# Nanobody edits against a YdhG-like domain-containing protein

The target is a YdhG-like domain-containing protein from unclassified Candidatus Saccharibacteria.

Target sequence: MHPLRPKVENIDEYLKLFPSDTQEKLEQIRTLIKESAPDTTETISYAIPCYKLGKKPVIYFAGYEKHVGIYPLPHNIDEAFEKELSSYVAGKGTLKFMLDQPLPIALIKKVILHKYAEAARNT

Starting nanobody, numbered sequentially rather than by an antibody scheme: QVQLQESGGGLVQAGGSLRLSCAASERTIDRYDVGWFRQAPGREREFLAQIIREIDITYYAESVKDRTTISRDNAKNTVYLEMNNLNADDTGIYFCAAVKGESGPKPSDYKYWGQGTQVTVSS

Co-folded model of the target and the binder:
Amino acid sequence: MHPLRPKVENIDEYLKLFPSDTQEKLEQIRTLIKESAPDTTETISYAIPCYKLGKKPVIYFAGYEKHVGIYPLPHNIDEAFEKELSSYVAGKGTLKFMLDQPLPIALIKKVILHKYAEAARNT
Amino acid sequence: QVQLQESGGGLVQAGGSLRLSCAASERTIDRYDVGWFRQAPGREREFLAQIIREIDITYYAESVKDRTTISRDNAKNTVYLEMNNLNADDTGIYFCAAVKGESGPKPSDYKYWGQGTQVTVSS
């Protein structure tokens, strides 16, 4: 089955599309973003949750049948950070976290902080 | 500014399959959201599928989701549409379209258009 484009206007509506265990994991990611990148605003972009700093996208996340995803991969990371992420990388631009496993909270926070710093950098 | 060229159309027997190609003029197709549309005689252009730049998120129209695949080959600078189990309602001109901004499922979301390729399904 191929992905459909949901018609939602905000993250609260998006979360309602999923079973409660998936909603819980998506809400954990949402909470981590709010805590780690407080100057960002939440929106829907490409029919999935997105946090922006001004008009710059910082991070996207989405729910699927058996996993949640974080997009895009962080850039300009050192070898140690790349190794930490390696088991979660899927395809060319996705961090994939299986629903039957706890989320690696510390690692996800590290990703959010890195992406927030990337978006905030100007000069 | 990208130029797009569709190919792979023609006469197909009902129940058969097609694979359309959308070749870009420069090695930049991965910097665009790309969509496939079709237009039957006397009808409006119909959204079929899209692929989102850099992260390869894909979306499909409900009417074709079960038998359609969109994909991108960056080495060949080409986006593909595969469709199986064709029927007479699939007859029409198939267009690829591209945009650098955020896209949705409407033709007005896309700036650059190919000339189209005819697909004719016979019994």

Every structure and binding effect described here is a computational prediction, not a measurement.

## S103D

The first candidate carries S103D in CDR3 and is expected to be a weaker binder than the starting design, which remains the incumbent. Like serine, aspartate hydrogen-bonds to target Arg5 through its backbone, so the added charge finds no direct partner. Binder Glu102 gains a salt bridge with target Lys52, and binder Ile57 reaches target Ile48. However, Glu102 loses its hydrogen bond to the backbone of target Tyr46, which may outweigh both gains.

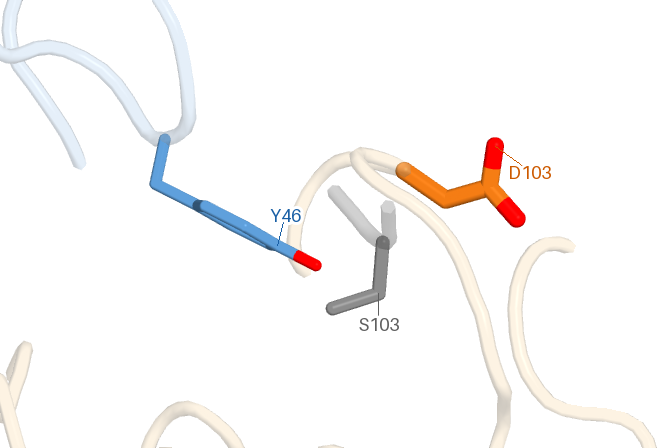
S103D near target Tyr46, with the old side chain in gray, the new one in orange and the target in blue. In every panel, a dashed line is a polar contact in that particular model; a bond that most other predictions lack is treated as absent in the text.

## E102F

E102F, also in CDR3, is predicted to impair binding severely. The incumbent's glutamate lies against target Ser45 and Tyr46, hydrogen-bonding to the former and to the backbone of the latter. A phenyl ring cannot make these bonds. Their loss is a plausible cause, but the candidate cannot be placed reliably on the target, so its contacts are unknown.

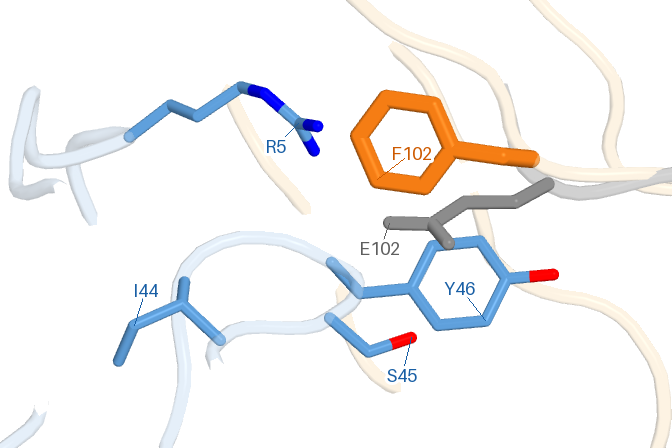
E102F superimposed on the earlier design's pose, with target Arg5, Ile44, Ser45 and Tyr46.

## I52P

Proline in CDR2, through I52P, is expected to enhance affinity. Both isoleucine and proline rest against target Tyr46, and the gains appear further along the loop. Binder Asp56 now contacts target Gly93 and hydrogen-bonds to the backbones of Lys92 and Gly93, although binder Tyr59 loses touch with target Leu4. Proline restricts the backbone and may favor a loop shape that presents Asp56 well. This candidate becomes the incumbent.

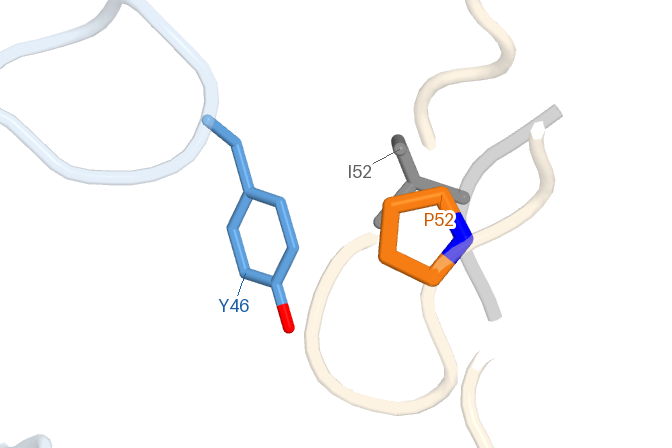
I52P beside target Tyr46.

## E102Y

With E102Y in CDR3, the nanobody is expected to be a much weaker binder. Tyrosine still lies against target Ser45 and Tyr46, but makes neither of glutamate's hydrogen bonds. Covering this patch appears to be a poor substitute for giving its polar groups a well-placed acceptor.

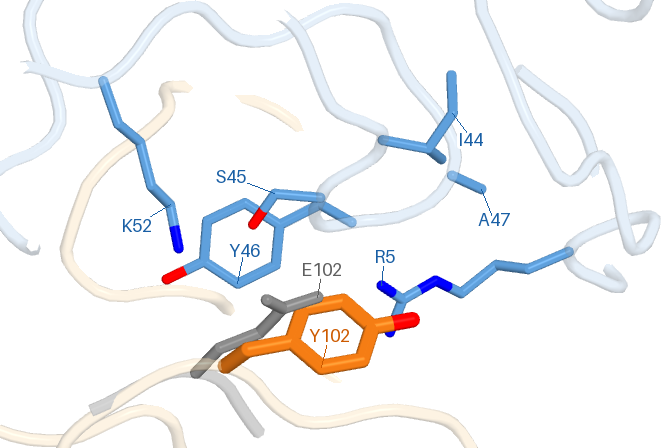
E102Y among target Arg5, Ser45, Tyr46 and Lys52.

## D56W

The CDR2 edit D56W is expected to reduce affinity. Aspartate touches target Tyr71 and hydrogen-bonds to target Thr94 and the backbones of Lys92 and Gly93. Tryptophan retains only packing against Lys92 and Gly93, while binder Glu54 loses contact with target Tyr60. This stretch of exposed backbone probably suits a compact carboxylate better than a bulky ring.

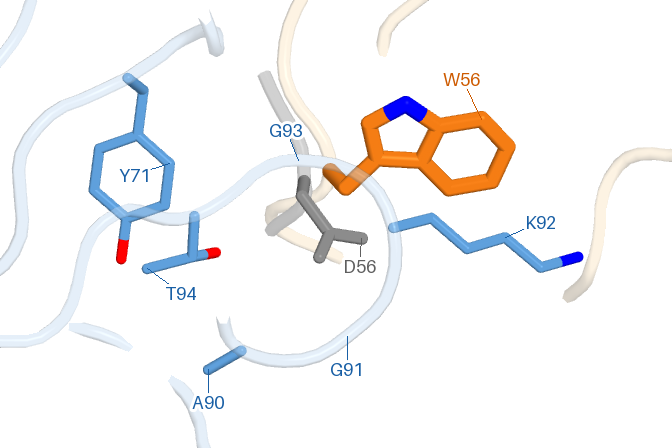
D56W with target Tyr71, Lys92, Gly93 and Thr94.

## Y59F

Removing a hydroxyl from CDR2 with Y59F is predicted to impair binding. The tyrosine sits against target Arg5 and Tyr46 and hydrogen-bonds to the Tyr46 backbone. Phenylalanine keeps only the packing with Tyr46, and binder framework residue Lys65 parts from target Leu4. The hydroxyl seems both to supply a bond and to position the ring.

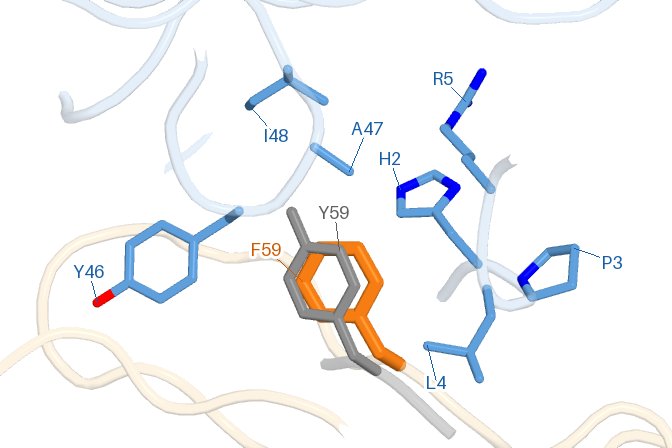
Y59F near target Leu4, Arg5 and Tyr46.

## I57T, Y59F and P105L

A candidate combining I57T and Y59F in CDR2 with P105L in CDR3 is expected to be a far weaker binder. The nanobody adopts a different pose. Its residue 57 exchanges target Pro3 and Tyr71 for Pro72, while its Phe59 lacks the backbone hydrogen bond and meets target Tyr46, Ile48, Tyr60 and Tyr71. Binder Leu105 presses against target Arg5 and Ala47, where proline only grazed Arg5. The new packing apparently fails to replace the original arrangement, though the size of the loss cannot be assigned to one edit.

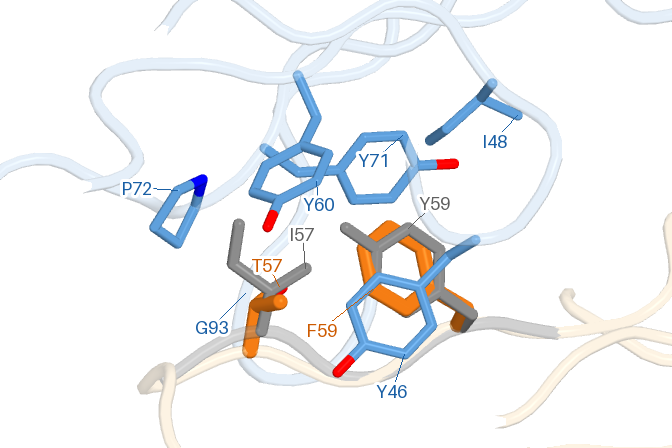
Y59F and I57T, with the old binder superimposed on the new pose, near target Tyr46, Tyr60, Tyr71 and Pro72.

## I57E

I57E puts a charge into CDR2 and is expected to reduce affinity sharply. Isoleucine contacts target Pro3 and Tyr71, whereas glutamate stays against Tyr71 and hydrogen-bonds to it and to target Tyr64. Binder Ile55 gains target Ile48, binder Lys65 loses target Leu4, and binder Glu102 trades its bond to the target Tyr46 backbone for a salt bridge with Lys52. The new hydrogen bonds may not repay the cost of stripping water from a carboxylate in a largely hydrophobic spot.

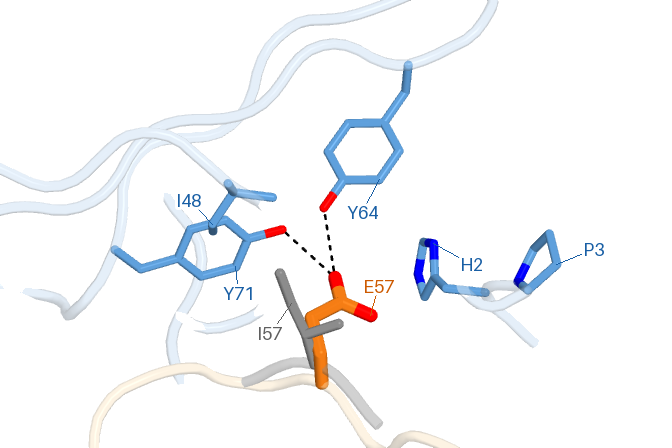
I57E with target Pro3, Ile48, Tyr64 and Tyr71.

## Y59F, G104M and P105Y

Together, Y59F in CDR2 and G104M and P105Y in CDR3 are predicted to impair binding greatly. Binder Phe59 touches target His2, Leu4 and Tyr46, but gives up Arg5 and the backbone hydrogen bond. Binder residues 104 and 105 previously skimmed target Arg5; now methionine brushes target Ala47 and tyrosine leans on Leu4. Other binder residues pick up target Met1 and His2, while binder Asp56 loses its bond to target Thr94. Contacts at the target's N-terminus seem poor compensation for these polar bonds.

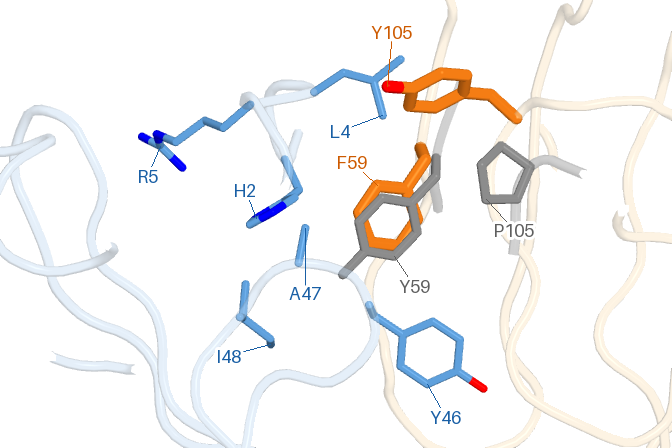
Y59F and P105Y near target His2, Leu4, Arg5 and Tyr46.

## E54L, S103D and P105G

Together, E54L in CDR2 and S103D and P105G in CDR3 are predicted to improve binding. Leucine keeps glutamate's contact with target Tyr60 and adds Tyr46, offering both rings a nonpolar surface. Aspartate forms a salt bridge with target Arg5, which serine only skimmed, while glycine remains as marginal a contact as proline.

Binder Arg53 also gains a hydrogen bond to target Tyr46. Binder Glu102 leaves target Ser45, pairs backbone to backbone with Tyr46 and forms a salt bridge with Lys52. Since S103D alone was unfavorable in the starting design, its salt bridge may depend on context, perhaps on flexibility from glycine. No edit can be credited separately, and all three pass into the new incumbent.

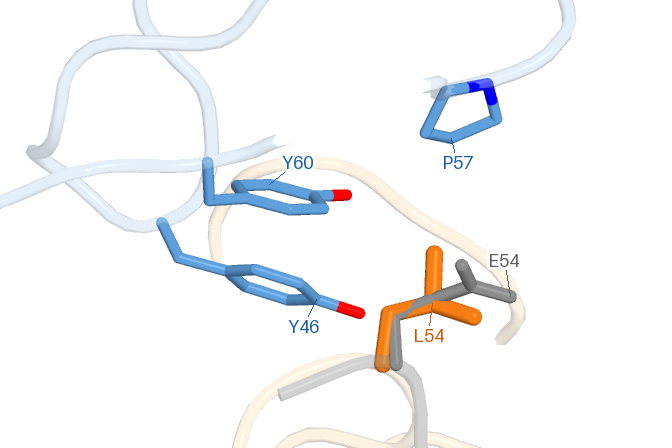
E54L beside target Tyr46, Pro57 and Tyr60.

## R53T, I57S and D103S

The combination of R53T and I57S in CDR2 with D103S in CDR3 is expected to reduce affinity greatly. Threonine loses arginine's hydrogen bond to target Tyr46, binder Ser57 no longer reaches target Tyr71, and binder Ser103 cannot form the salt bridge with target Arg5. Tyr46 also loses packing from binder Leu54 and its backbone pairing with binder Glu102. The penalty probably reflects several weakened attachments at once.

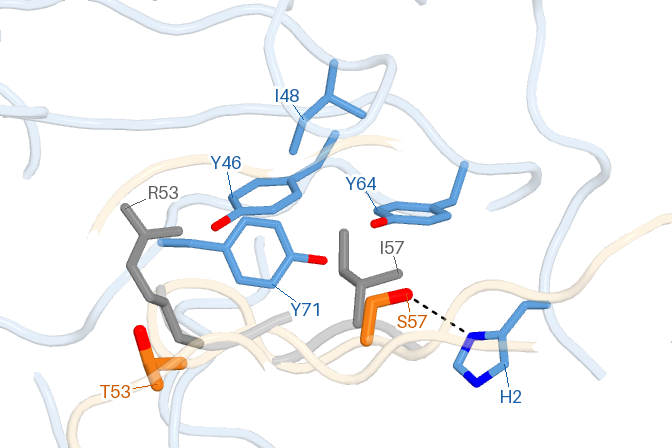
I57S and R53T with target Tyr46, Ile48, Tyr64 and Tyr71.

## R53T, L54Y and G101D

Carrying R53T and L54Y in CDR2 and G101D in CDR3, this candidate is expected to be a much weaker binder. Threonine again forfeits the hydrogen bond to target Tyr46, and the new tyrosine contacts target Pro57 and Tyr60 instead of Tyr46 and Tyr60. Aspartate finds no lasting partner where glycine grazed Tyr46. Although binder Asp103 gains a bond to the Tyr46 backbone, binder Glu102 loses both its backbone pairing and its salt bridge. A looser hold around target Tyr46 is a plausible explanation.

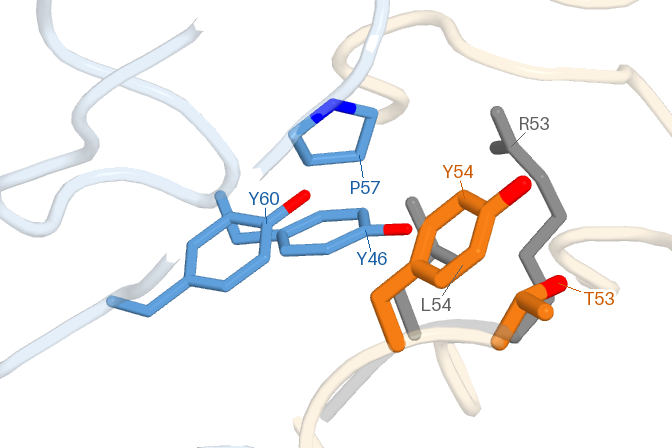
L54Y and R53T near target Tyr46, Pro57 and Tyr60.

## L54Q, Y59A and E102Y

L54Q and Y59A in CDR2, joined by E102Y in CDR3, are predicted to impair binding severely. Glutamine hydrogen-bonds to target Tyr60 and touches Pro57, but abandons leucine's contact with Tyr46. Alanine is too short to replace tyrosine against target Arg5 and Tyr46, and binder Tyr102 keeps neither glutamate's backbone pairing nor its salt bridge. Target Arg5 also loses its bonds with binder Gln50 and Asp103, suggesting that the disruption spreads beyond the edited sites.

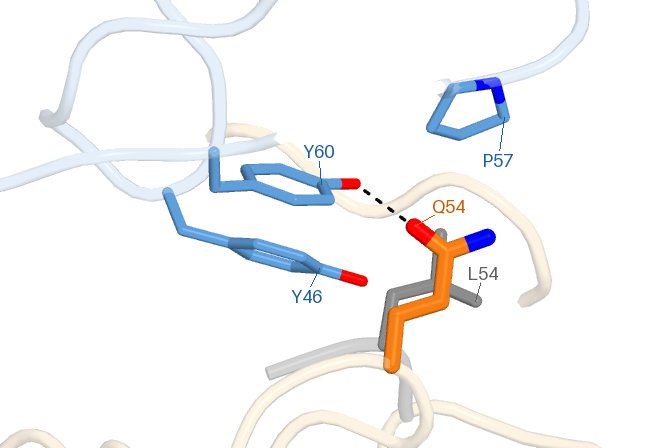
L54Q with target Tyr46, Pro57 and Tyr60.

## D33K, Q50W and E102Q

One edit in each CDR, D33K, Q50W and E102Q, gives a candidate expected to be a far weaker binder. In the incumbent, Asp33 hydrogen-bonds to target Tyr46, Gln50 hydrogen-bonds to target Arg5, and Glu102 pairs with target Lys52. Charge reversal, added bulk and charge removal could each disturb these interactions, but no dependable pose emerges to distinguish among them.

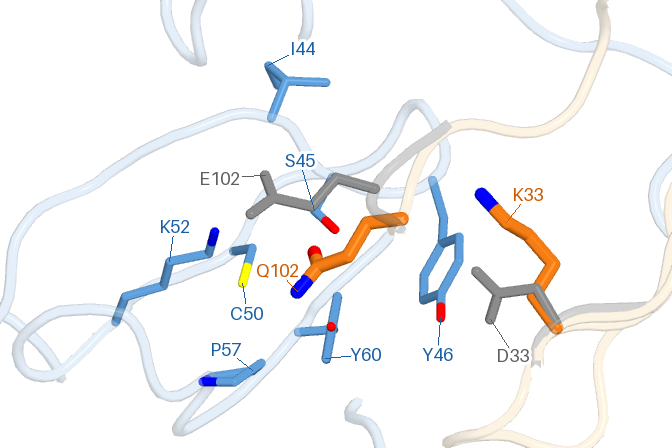
E102Q and D33K superimposed on the earlier design's pose, with target Ser45, Tyr46, Lys52 and Tyr60.

## Y59N

Y59N in CDR2 is expected to reduce affinity. Asparagine scarcely reaches target Arg5 and Tyr46 and misses tyrosine's hydrogen bond to the Tyr46 backbone. The salt bridge between binder Asp103 and Arg5 disappears too. Read alongside Y59F, this suggests that the position needs both the ring and the hydroxyl at its tip.

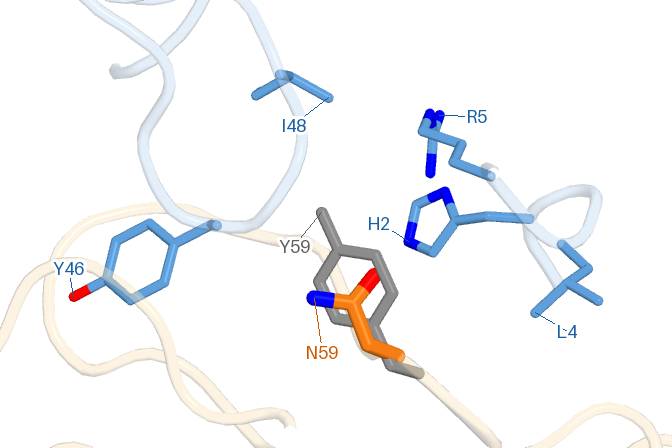
Y59N near target Leu4, Arg5, Tyr46 and Ile48.

## Q50R, P52I and L54G

The CDR2 edits Q50R, P52I and L54G are predicted to impair binding greatly. Arginine loses glutamine's hydrogen bond to target Arg5, whose like charge may repel it. Isoleucine preserves proline's contact with target Tyr46, but glycine removes leucine's packing against Tyr46 and Tyr60. Binder Arg53 and Ile55 also release Tyr46, and binder Asp56 loses its bond to target Thr94. Renewed contact between binder Glu102 and target Ser45 appears insufficient to offset a less well seated CDR2.

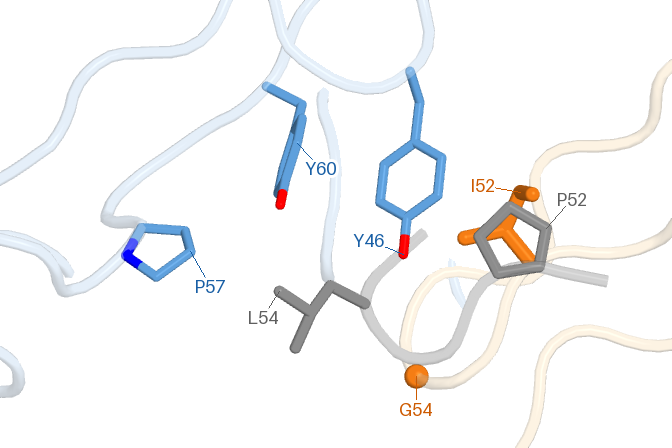
L54G and P52I beside target Tyr46, Pro57 and Tyr60.

## E102F

Applied to the current incumbent, E102F in CDR3 is expected to reduce affinity. Phenylalanine only brushes target Tyr46, losing glutamate's backbone pairing with it and the salt bridge with target Lys52. Binder Arg53 also loses its bond to Tyr46. The setback is milder than in the starting design, but again suggests that a ring cannot do the carboxylate's work.

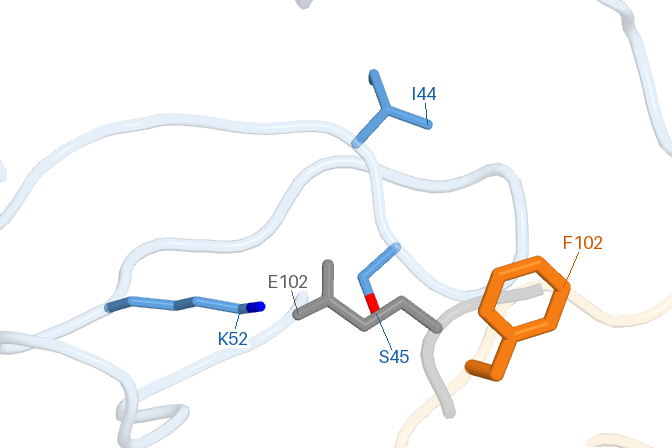
E102F with target Ile44, Ser45 and Lys52.

## The design with I52P, E54L, S103D and P105G

The best design carries these four edits and is expected to be a much stronger binder than the starting nanobody. Its interface is predicted with confidence.

Final sequence: QVQLQESGGGLVQAGGSLRLSCAASERTIDRYDVGWFRQAPGREREFLAQIPRLIDITYYAESVKDRTTISRDNAKNTVYLEMNNLNADDTGIYFCAAVKGEDGGKPSDYKYWGQGTQVTVSS

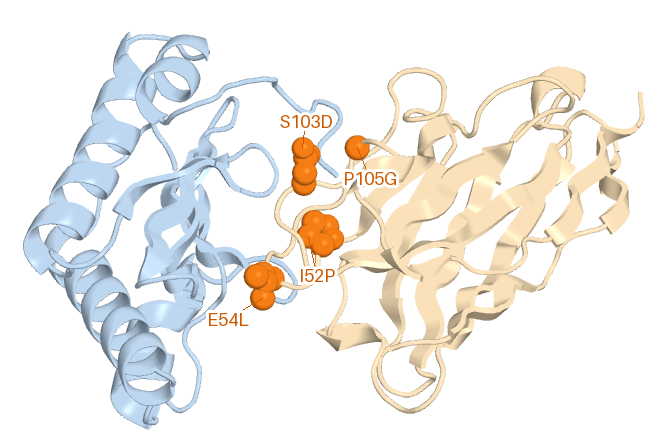
The whole final complex, with the target in pale blue, the binder in pale orange and side chains that differ from the start as orange spheres.

The predictions favor a binder that surrounds target Tyr46 with both packing and hydrogen bonds. Binder Pro52, Leu54 and Ile55 supply nonpolar surface, Asp33 and Arg53 supply hydrogen bonds, and Tyr59 and Glu102 engage its backbone. Nearby positive charges are met by polar or acidic partners: target Arg5 by binder Gln50 and Asp103, and target Lys52 by binder Glu102.

Single edits give the clearest guidance. In the binder they favor proline at 52, probably for loop shape; aspartate at 56 for the target's Lys92 to Thr94 segment; hydrophobic isoleucine at 57 against target Tyr71; tyrosine at 59; and glutamate at 102. Support for binder Asp33, Gln50, Arg53, Leu54, Asp103 and Gly105 comes from combined edits and is less certain.

The predictions argue against aromatic rings at binder positions 56 and 102, a negative charge at 57, and removal of either the ring or the hydroxyl at 59. More generally, they disfavor gaining packing at the edge of the site at the cost of hydrogen bonds to the target's backbone.